Student: The target is a bacterial EthD domain-containing protein: MIYMVEMNLIDRDKRKEWDNWYDEHTKMLLTFPGFHATQRFECIDNAKAPFVALHHVDGPEFFNSFAYKNNAGPAGTGEWRNKMDNWSRNLFEGIETTPNISLEEHLIVIEQGCKLPVIENFEIVWLESVGLDKDVERRGFASSKSKAIIEQIRQLSNVRVLKPLNKRRTETDLRFSH
The starting design is a 70-residue minibinder: MSEEEMEEERQLAEAMLEKMRRLLREAREEGDPERAPAILEAFRRVFSSFEPDYMAAFLREFFDEAARDQ

Predicted starting complex, target first:
Amino acid sequence: MIYMVEMNLIDRDKRKEWDNWYDEHTKMLLTFPGFHATQRFECIDNAKAPFVALHHVDGPEFFNSFAYKNNAGPAGTGEWRNKMDNWSRNLFEGIETTPNISLEEHLIVIEQGCKLPVIENFEIVWLESVGLDKDVERRGFASSKSKAIIEQIRQLSNVRVLKPLNKRRTETDLRFSH
Amino acid sequence: MSEEEMEEERQLAEAMLEKMRRLLREAREEGDPERAPAILEAFRRVFSSFEPDYMAAFLREFFDEAARDQ
């Protein structure tokens, strides 16, 4: 299951401090049962929510627990909560693990109702939102290394093209350098 | 903290210890000497916010892991 968090950072002068906090925050999340991997992304173009985190989770159980509320949810973002806006959180069902987006690739997030041209060698996985905010019904997920595909896609409405901010991190390797 | 919240914390701490044991075992099998210290440090930071008995349980696992490296 994919746990997708999206937001904007209000004060970009605090970007480096925020990225350091976010890395420690995701390392902490990977210590919890049912939380297996994370990867962060940033839109290459302007967007309302230009920052995305994709997390591999087992299911919704984690988000209803005291542990989430005390350590990881809104309380876990405490000092940073008022420095981020345009928050949205969705759980997407239909895939076991989050994609592993290499540093040479872009994540592509496609909103329902986007009018896509026919694009060869471009596969979209459409997933339904089943939990948390549920402010969308479905979302398309894809990736590409192709500059031609990326340039074509980024001109469309209702898509986000995102560069990875780090390699995908898993519970099996909790090494961070900051 | 209610009795229910204390029971949830206990269940979480036990599940986290089981996860840490699994990850340490997998790190030994993989053979990368830097994985185990990183695992122990990440869990240490989280267990510092739990009841002291769970930090003690973590420390037992920490010393058991150190003994296996001899």
Where do they meet?

Tutor: Binder helix 1 lies along the target's hydrophobic F32, P33 and F66, while its K19 hydrogen-bonds to the backbone of target L30, F32 and F35 and pairs with E171. Helix 2 covers target K27, M28, T31 and L174, forming salt bridges with E24 and R175. All structures and binding changes here are computed predictions, unconfirmed by measurement.

Student: Does the binder's E9M/D53K mutant lose affinity?

Tutor: No, it gains predicted affinity and becomes the current lead. In helix 1, E9 has no steady contact, whereas methionine rests against target F66, A67 and N71. Position 53, in helix 3, makes no contact either way. Extra hydrophobic packing is the likely benefit, though neither change is isolated.

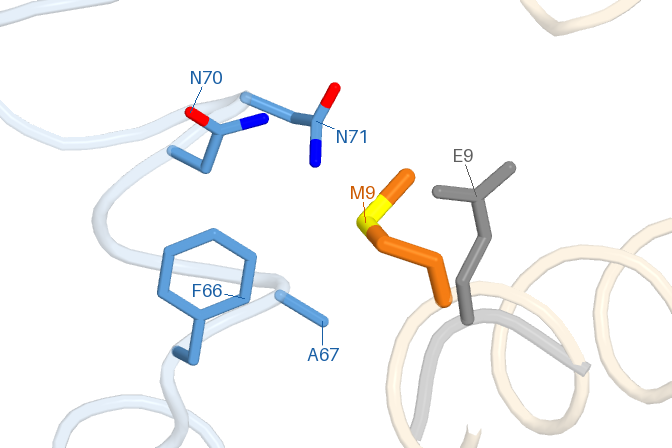
E9M beside target F66, A67 and N71, with the old side chain gray, the new one orange and target residues blue. Only one of the repeated predictions is pictured each time, with dashes for its possible hydrogen bonds; some don't hold up in repeat predictions, and the text doesn't count them.

Student: Does adding E5I/L23F reduce the current lead's affinity?

Tutor: Yes, predicted affinity drops sharply. Binder position 5 still touches target F66, but F23 trades leucine's contact with target T172 for L174, and binder L12 loses target F62. The ring may be too bulky here.

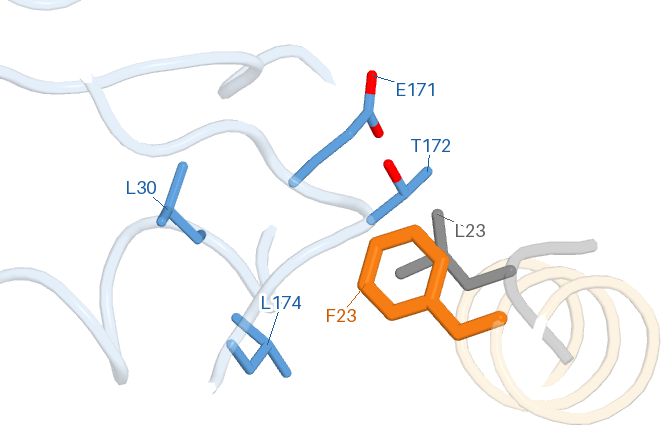
L23F with target E171, T172 and L174.

Student: Would I39N/R45Y make the binder better?

Tutor: Probably not; it looks far worse. Binder I39 only grazes the target, and asparagine adds a hydrogen bond to target L174's backbone. However, Y45 forfeits the salt bridge to target E24. That loss, or a polar group tucked against leucine, may outweigh the new bond.

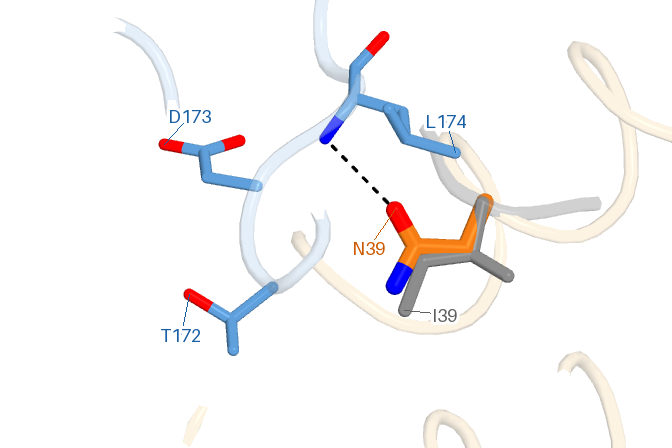
I39N with target T172, D173 and L174.

Student: Does F43Y/F50M lose affinity?

Tutor: No, predicted affinity is about the same, so the current lead stays. In helix 2, Y43 keeps phenylalanine's packing against target T31, and its hydroxyl bonds to that residue's backbone. In the following loop, M50 loses a faint contact with target N71. Small effects may cancel.

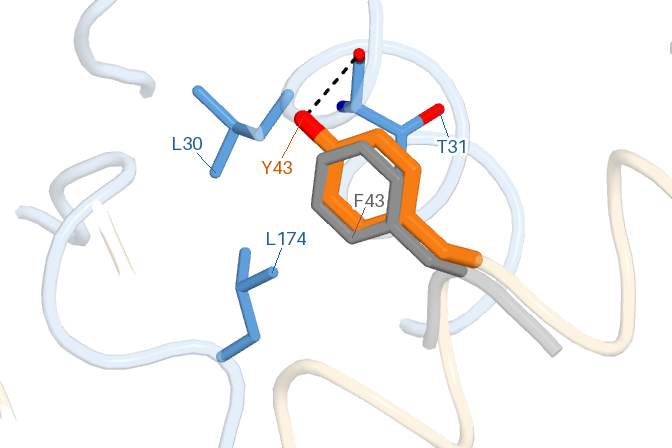
F43Y with target L30, T31 and L174.

Student: Does E5S/L23F reduce affinity?

Tutor: Yes, the prediction is far worse, with no reliable bound structure. Serine offers target F66 less surface than E5 does, and phenylalanine again replaces the leucine against target E171 and T172. L23F is the common suspect, although position 5 changes in both mutants.

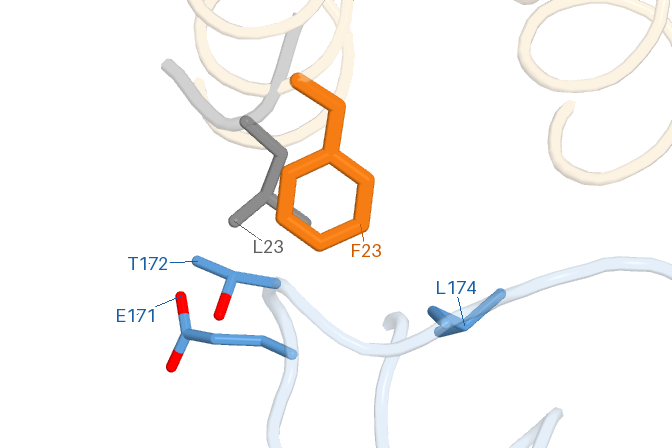
L23F with target E171, T172 and L174.

Student: Would F43Y/Y54R improve the binder?

Tutor: Probably not; it looks worse. Y43 again bonds to target T31 and also reaches L174, while binder K19 loses its packing on T31. Neither residue at 54 holds a target contact, so arginine might instead disturb the binder's helix 3.

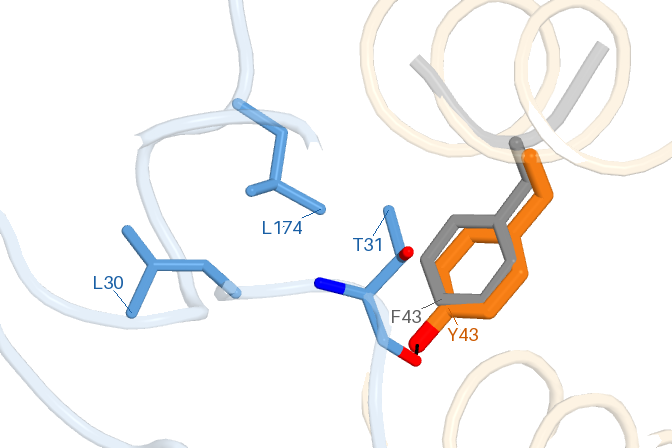
F43Y near target L30, T31 and L174.

Student: Does M9L/K19G lose affinity?

Tutor: Yes, the predicted loss is large, and the binder cannot be placed with confidence. Glycine removes the lysine that bonds to the target's backbone and E171, and it tends to destabilize helices. That seems likelier to matter than putting leucine in M9's hydrophobic spot.

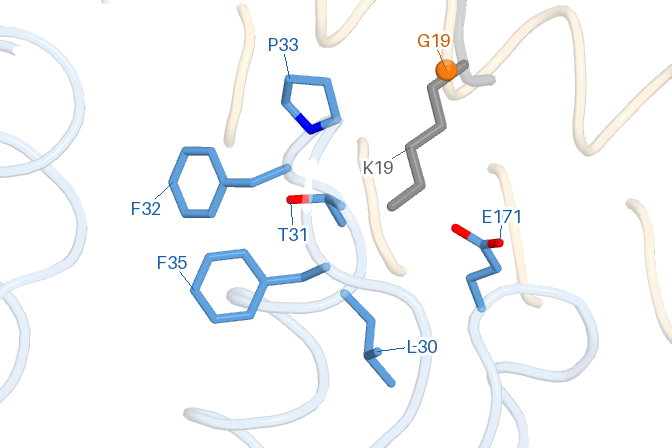
K19G laid onto the current lead's pose, with target L30, F32, F35 and E171.

Student: Does F43Y/R45K reduce affinity?

Tutor: No, it raises predicted affinity, and this mutant becomes the current lead. Y43 adds its hydrogen bond to target T31, and K45 preserves arginine's salt bridge with target E24, though binder R35 loses a bond to target T172. Earlier F43Y mutants show no gain, so the benefit may depend on lysine or on the pairing.

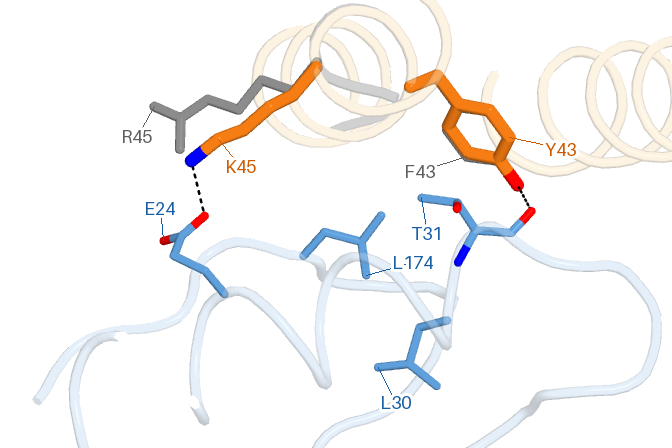
F43Y and R45K with target E24, T31 and L174.

Student: Would Q11R/M55Q improve on that?

Tutor: Probably not; it looks worse. Binder positions 11 and 55, in helices 1 and 3, have no steady target contact before or after, so the contacts don't explain it.

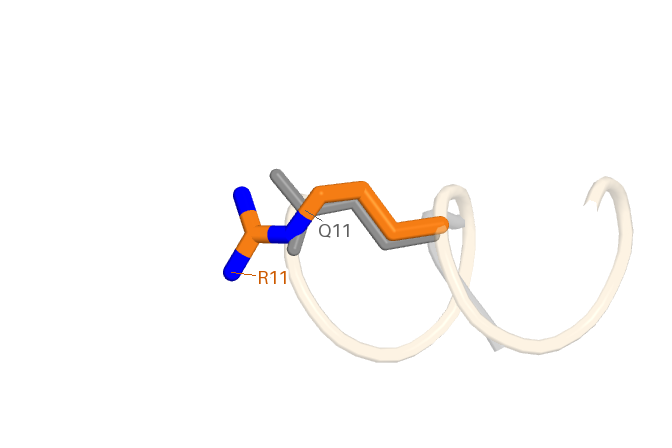
Q11R, with no target residue close enough to draw.

Student: Does A42V/S49R lose affinity?

Tutor: Yes, it is predicted to bind more weakly. Valine meets target K27 and L174 as alanine does, but its branched side chain is bulkier and less suited to helices. R49 merely brushes target M28 and N71, where serine has no steady contact, so it probably offers little.

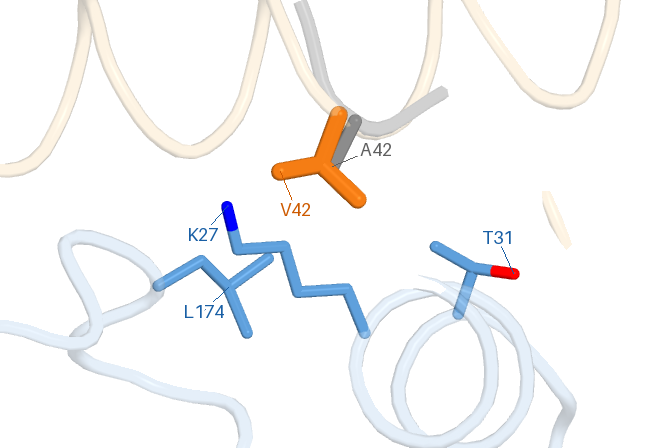
A42V with target K27, T31 and L174.

Student: Does L12V/A42V reduce affinity?

Tutor: Yes, predicted affinity falls. Binder L12 nestles among target F32, P33, F62 and A67, and the shorter valine no longer reaches P33. V42 adds contact with target F176, yet the pair still fares worse.

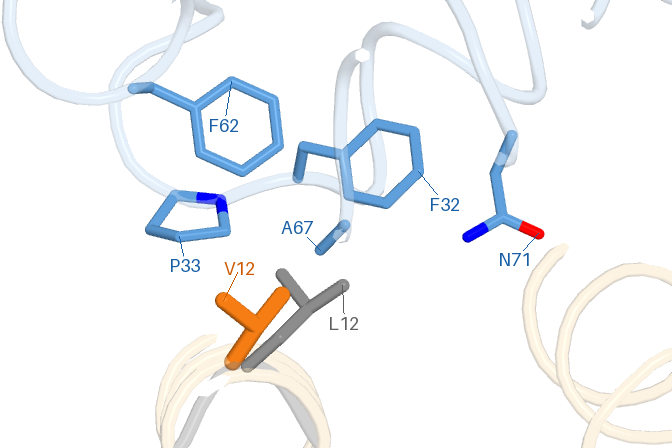
L12V with target F32, P33, F62 and A67.

Student: Would L12V/M55Q make a better binder?

Tutor: Probably not; it looks worse. V12 again loses target P33, and position 55 stays off the interface. The repeat suggests that this hydrophobic patch prefers leucine's reach, although M55Q may contribute.

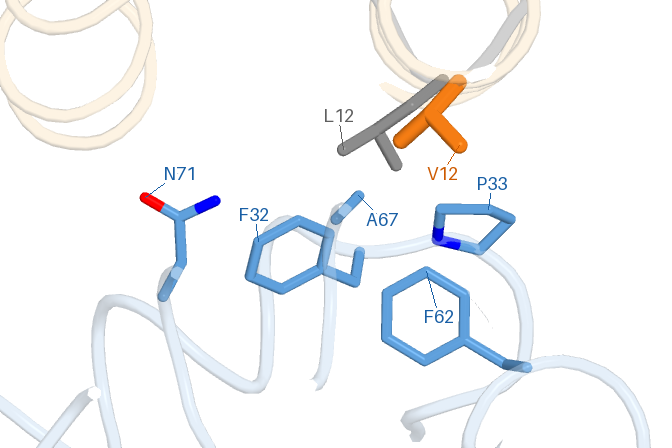
L12V among target F32, P33, F62 and A67.

Student: Does M1F/F50K lose affinity?

Tutor: Yes, modelled affinity is lower. At the binder's N-terminus, phenylalanine touches target F66 just as methionine does, while K50 gives up the slight contact with target N71. Replacing an aromatic with a charge might unsettle that loop, but the cause is unclear.

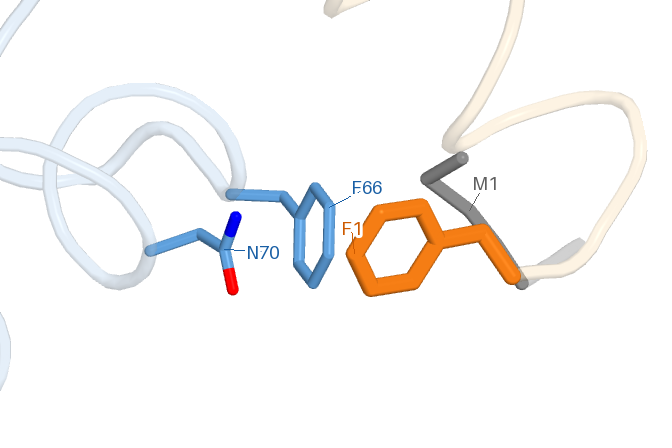
M1F with target F66 and N70.

Student: Does M55Q/F62M, changing the binder's own F62, reduce affinity?

Tutor: No, it leaves predicted affinity roughly as is, and the current lead stands. Both helix 3 positions lack steady target contacts before and after. M55Q is therefore not always costly.

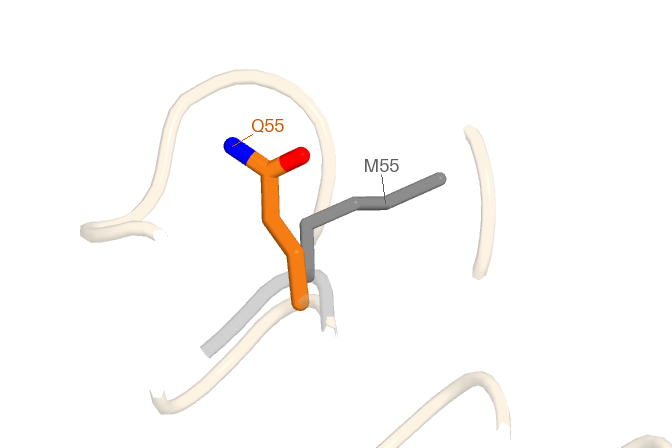
M55Q, with no target residue near enough to draw.

Student: Would F50M/M55Q help?

Tutor: Probably not; it looks worse. M50 loses its light touch on target N71, binder M1 and M9 lose target F66, and L12 loses target F62. Each change appears in an earlier neutral mutant, but together they may shift helix 1.

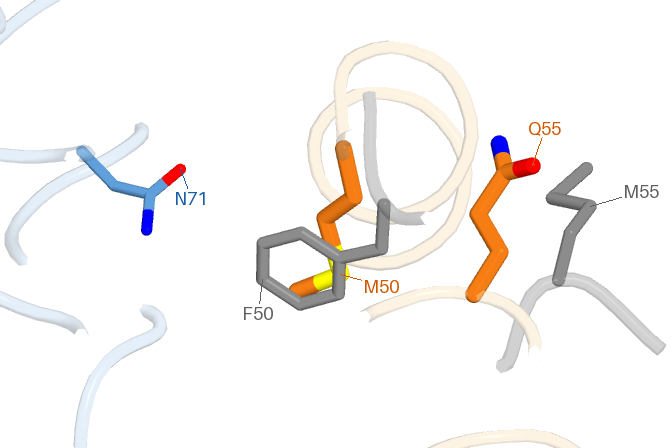
F50M and M55Q with target N71.

Student: Does K19D/K45W lose affinity?

Tutor: Yes, a large loss is predicted, and no trustworthy complex emerges. Aspartate cannot donate lysine's hydrogen bonds and would likely repel target E171, while tryptophan cannot form a salt bridge with target E24. Either could be responsible.

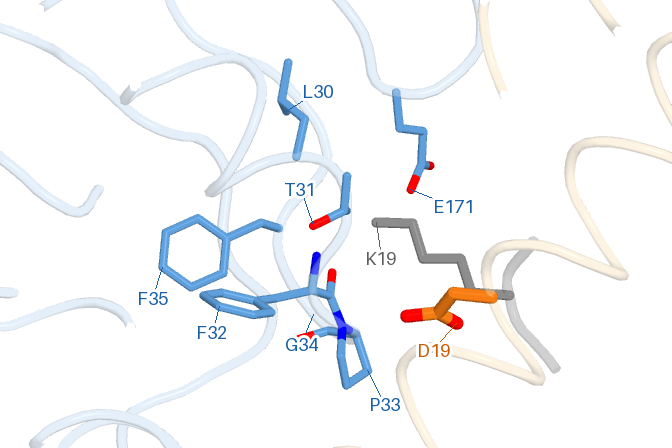
K19D laid onto the current lead's pose, with target L30, F32, F35 and E171.

Student: Does L12M/R35N reduce affinity?

Tutor: Yes, the prediction is far worse, again without a dependable binding mode. Methionine keeps position 12 hydrophobic but alters its shape. Asparagine removes a positive charge close to target R175, which might seem helpful. The earlier contacts don't explain so large a drop.

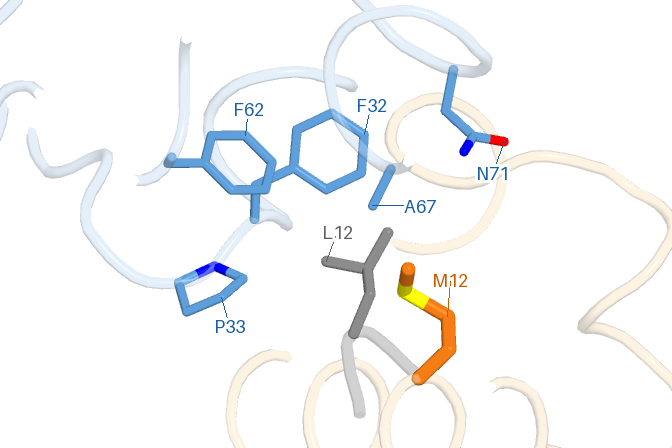
L12M laid onto the current lead's pose, with target F32, P33, F62 and A67.

Student: Would R22N/A42D make the binder better?

Tutor: Probably not; it looks worse. N22 loses the salt bridge to target E171. D42 might be expected to pair with target K27, but it loses that contact and leaves a charge against hydrophobic target L174. Both plausibly cost something.

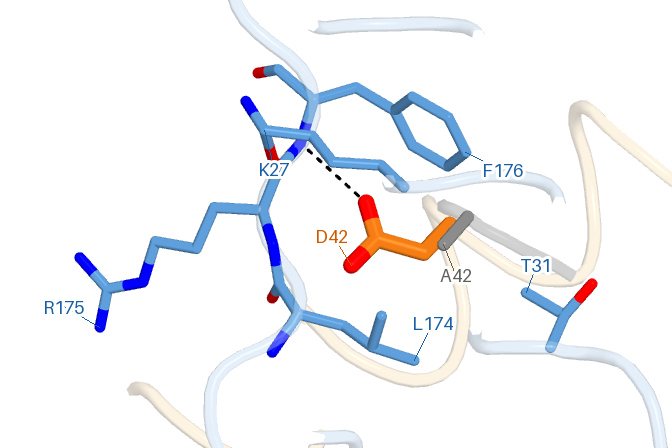
A42D with target K27, L174 and R175.

Student: Which design comes out best overall?

Tutor: E9M/F43Y/R45K/D53K, which has a confidently modelled interface and is predicted to bind better than the start: MSEEEMEEMRQLAEAMLEKMRRLLREAREEGDPERAPAILEAYRKVFSSFEPKYMAAFLREFFDEAARDQ

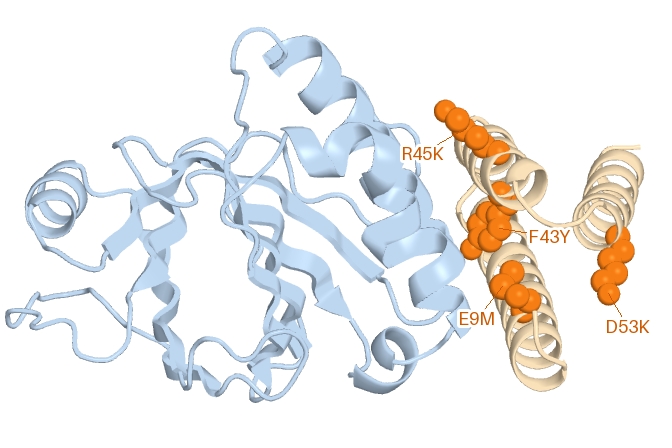
The final complex, with the target pale blue, the binder pale orange and the changed side chains as orange spheres.

Student: So what does this target want from a binder?

Tutor: The predictions favor hydrophobic coverage from helix 1: methionine at 9 against target F66 and A67, and leucine at 12 against F32 and P33. They favor positive charges at binder 19 and 22 facing target E171, with K19 also bonding to the backbone, and leucine at 23. On helix 2, they favor a small alanine at 42, and tyrosine at 43 against target T31 together with lysine at 45 facing E24. Binder D32 and E34, never varied, complement target R175.

They argue against replacing K19, removing the positive charge at 45, shortening L12, or enlarging 23 or 42, and they suggest caution even away from the interface. Since every mutant pairs two changes, each single-position preference remains an inference.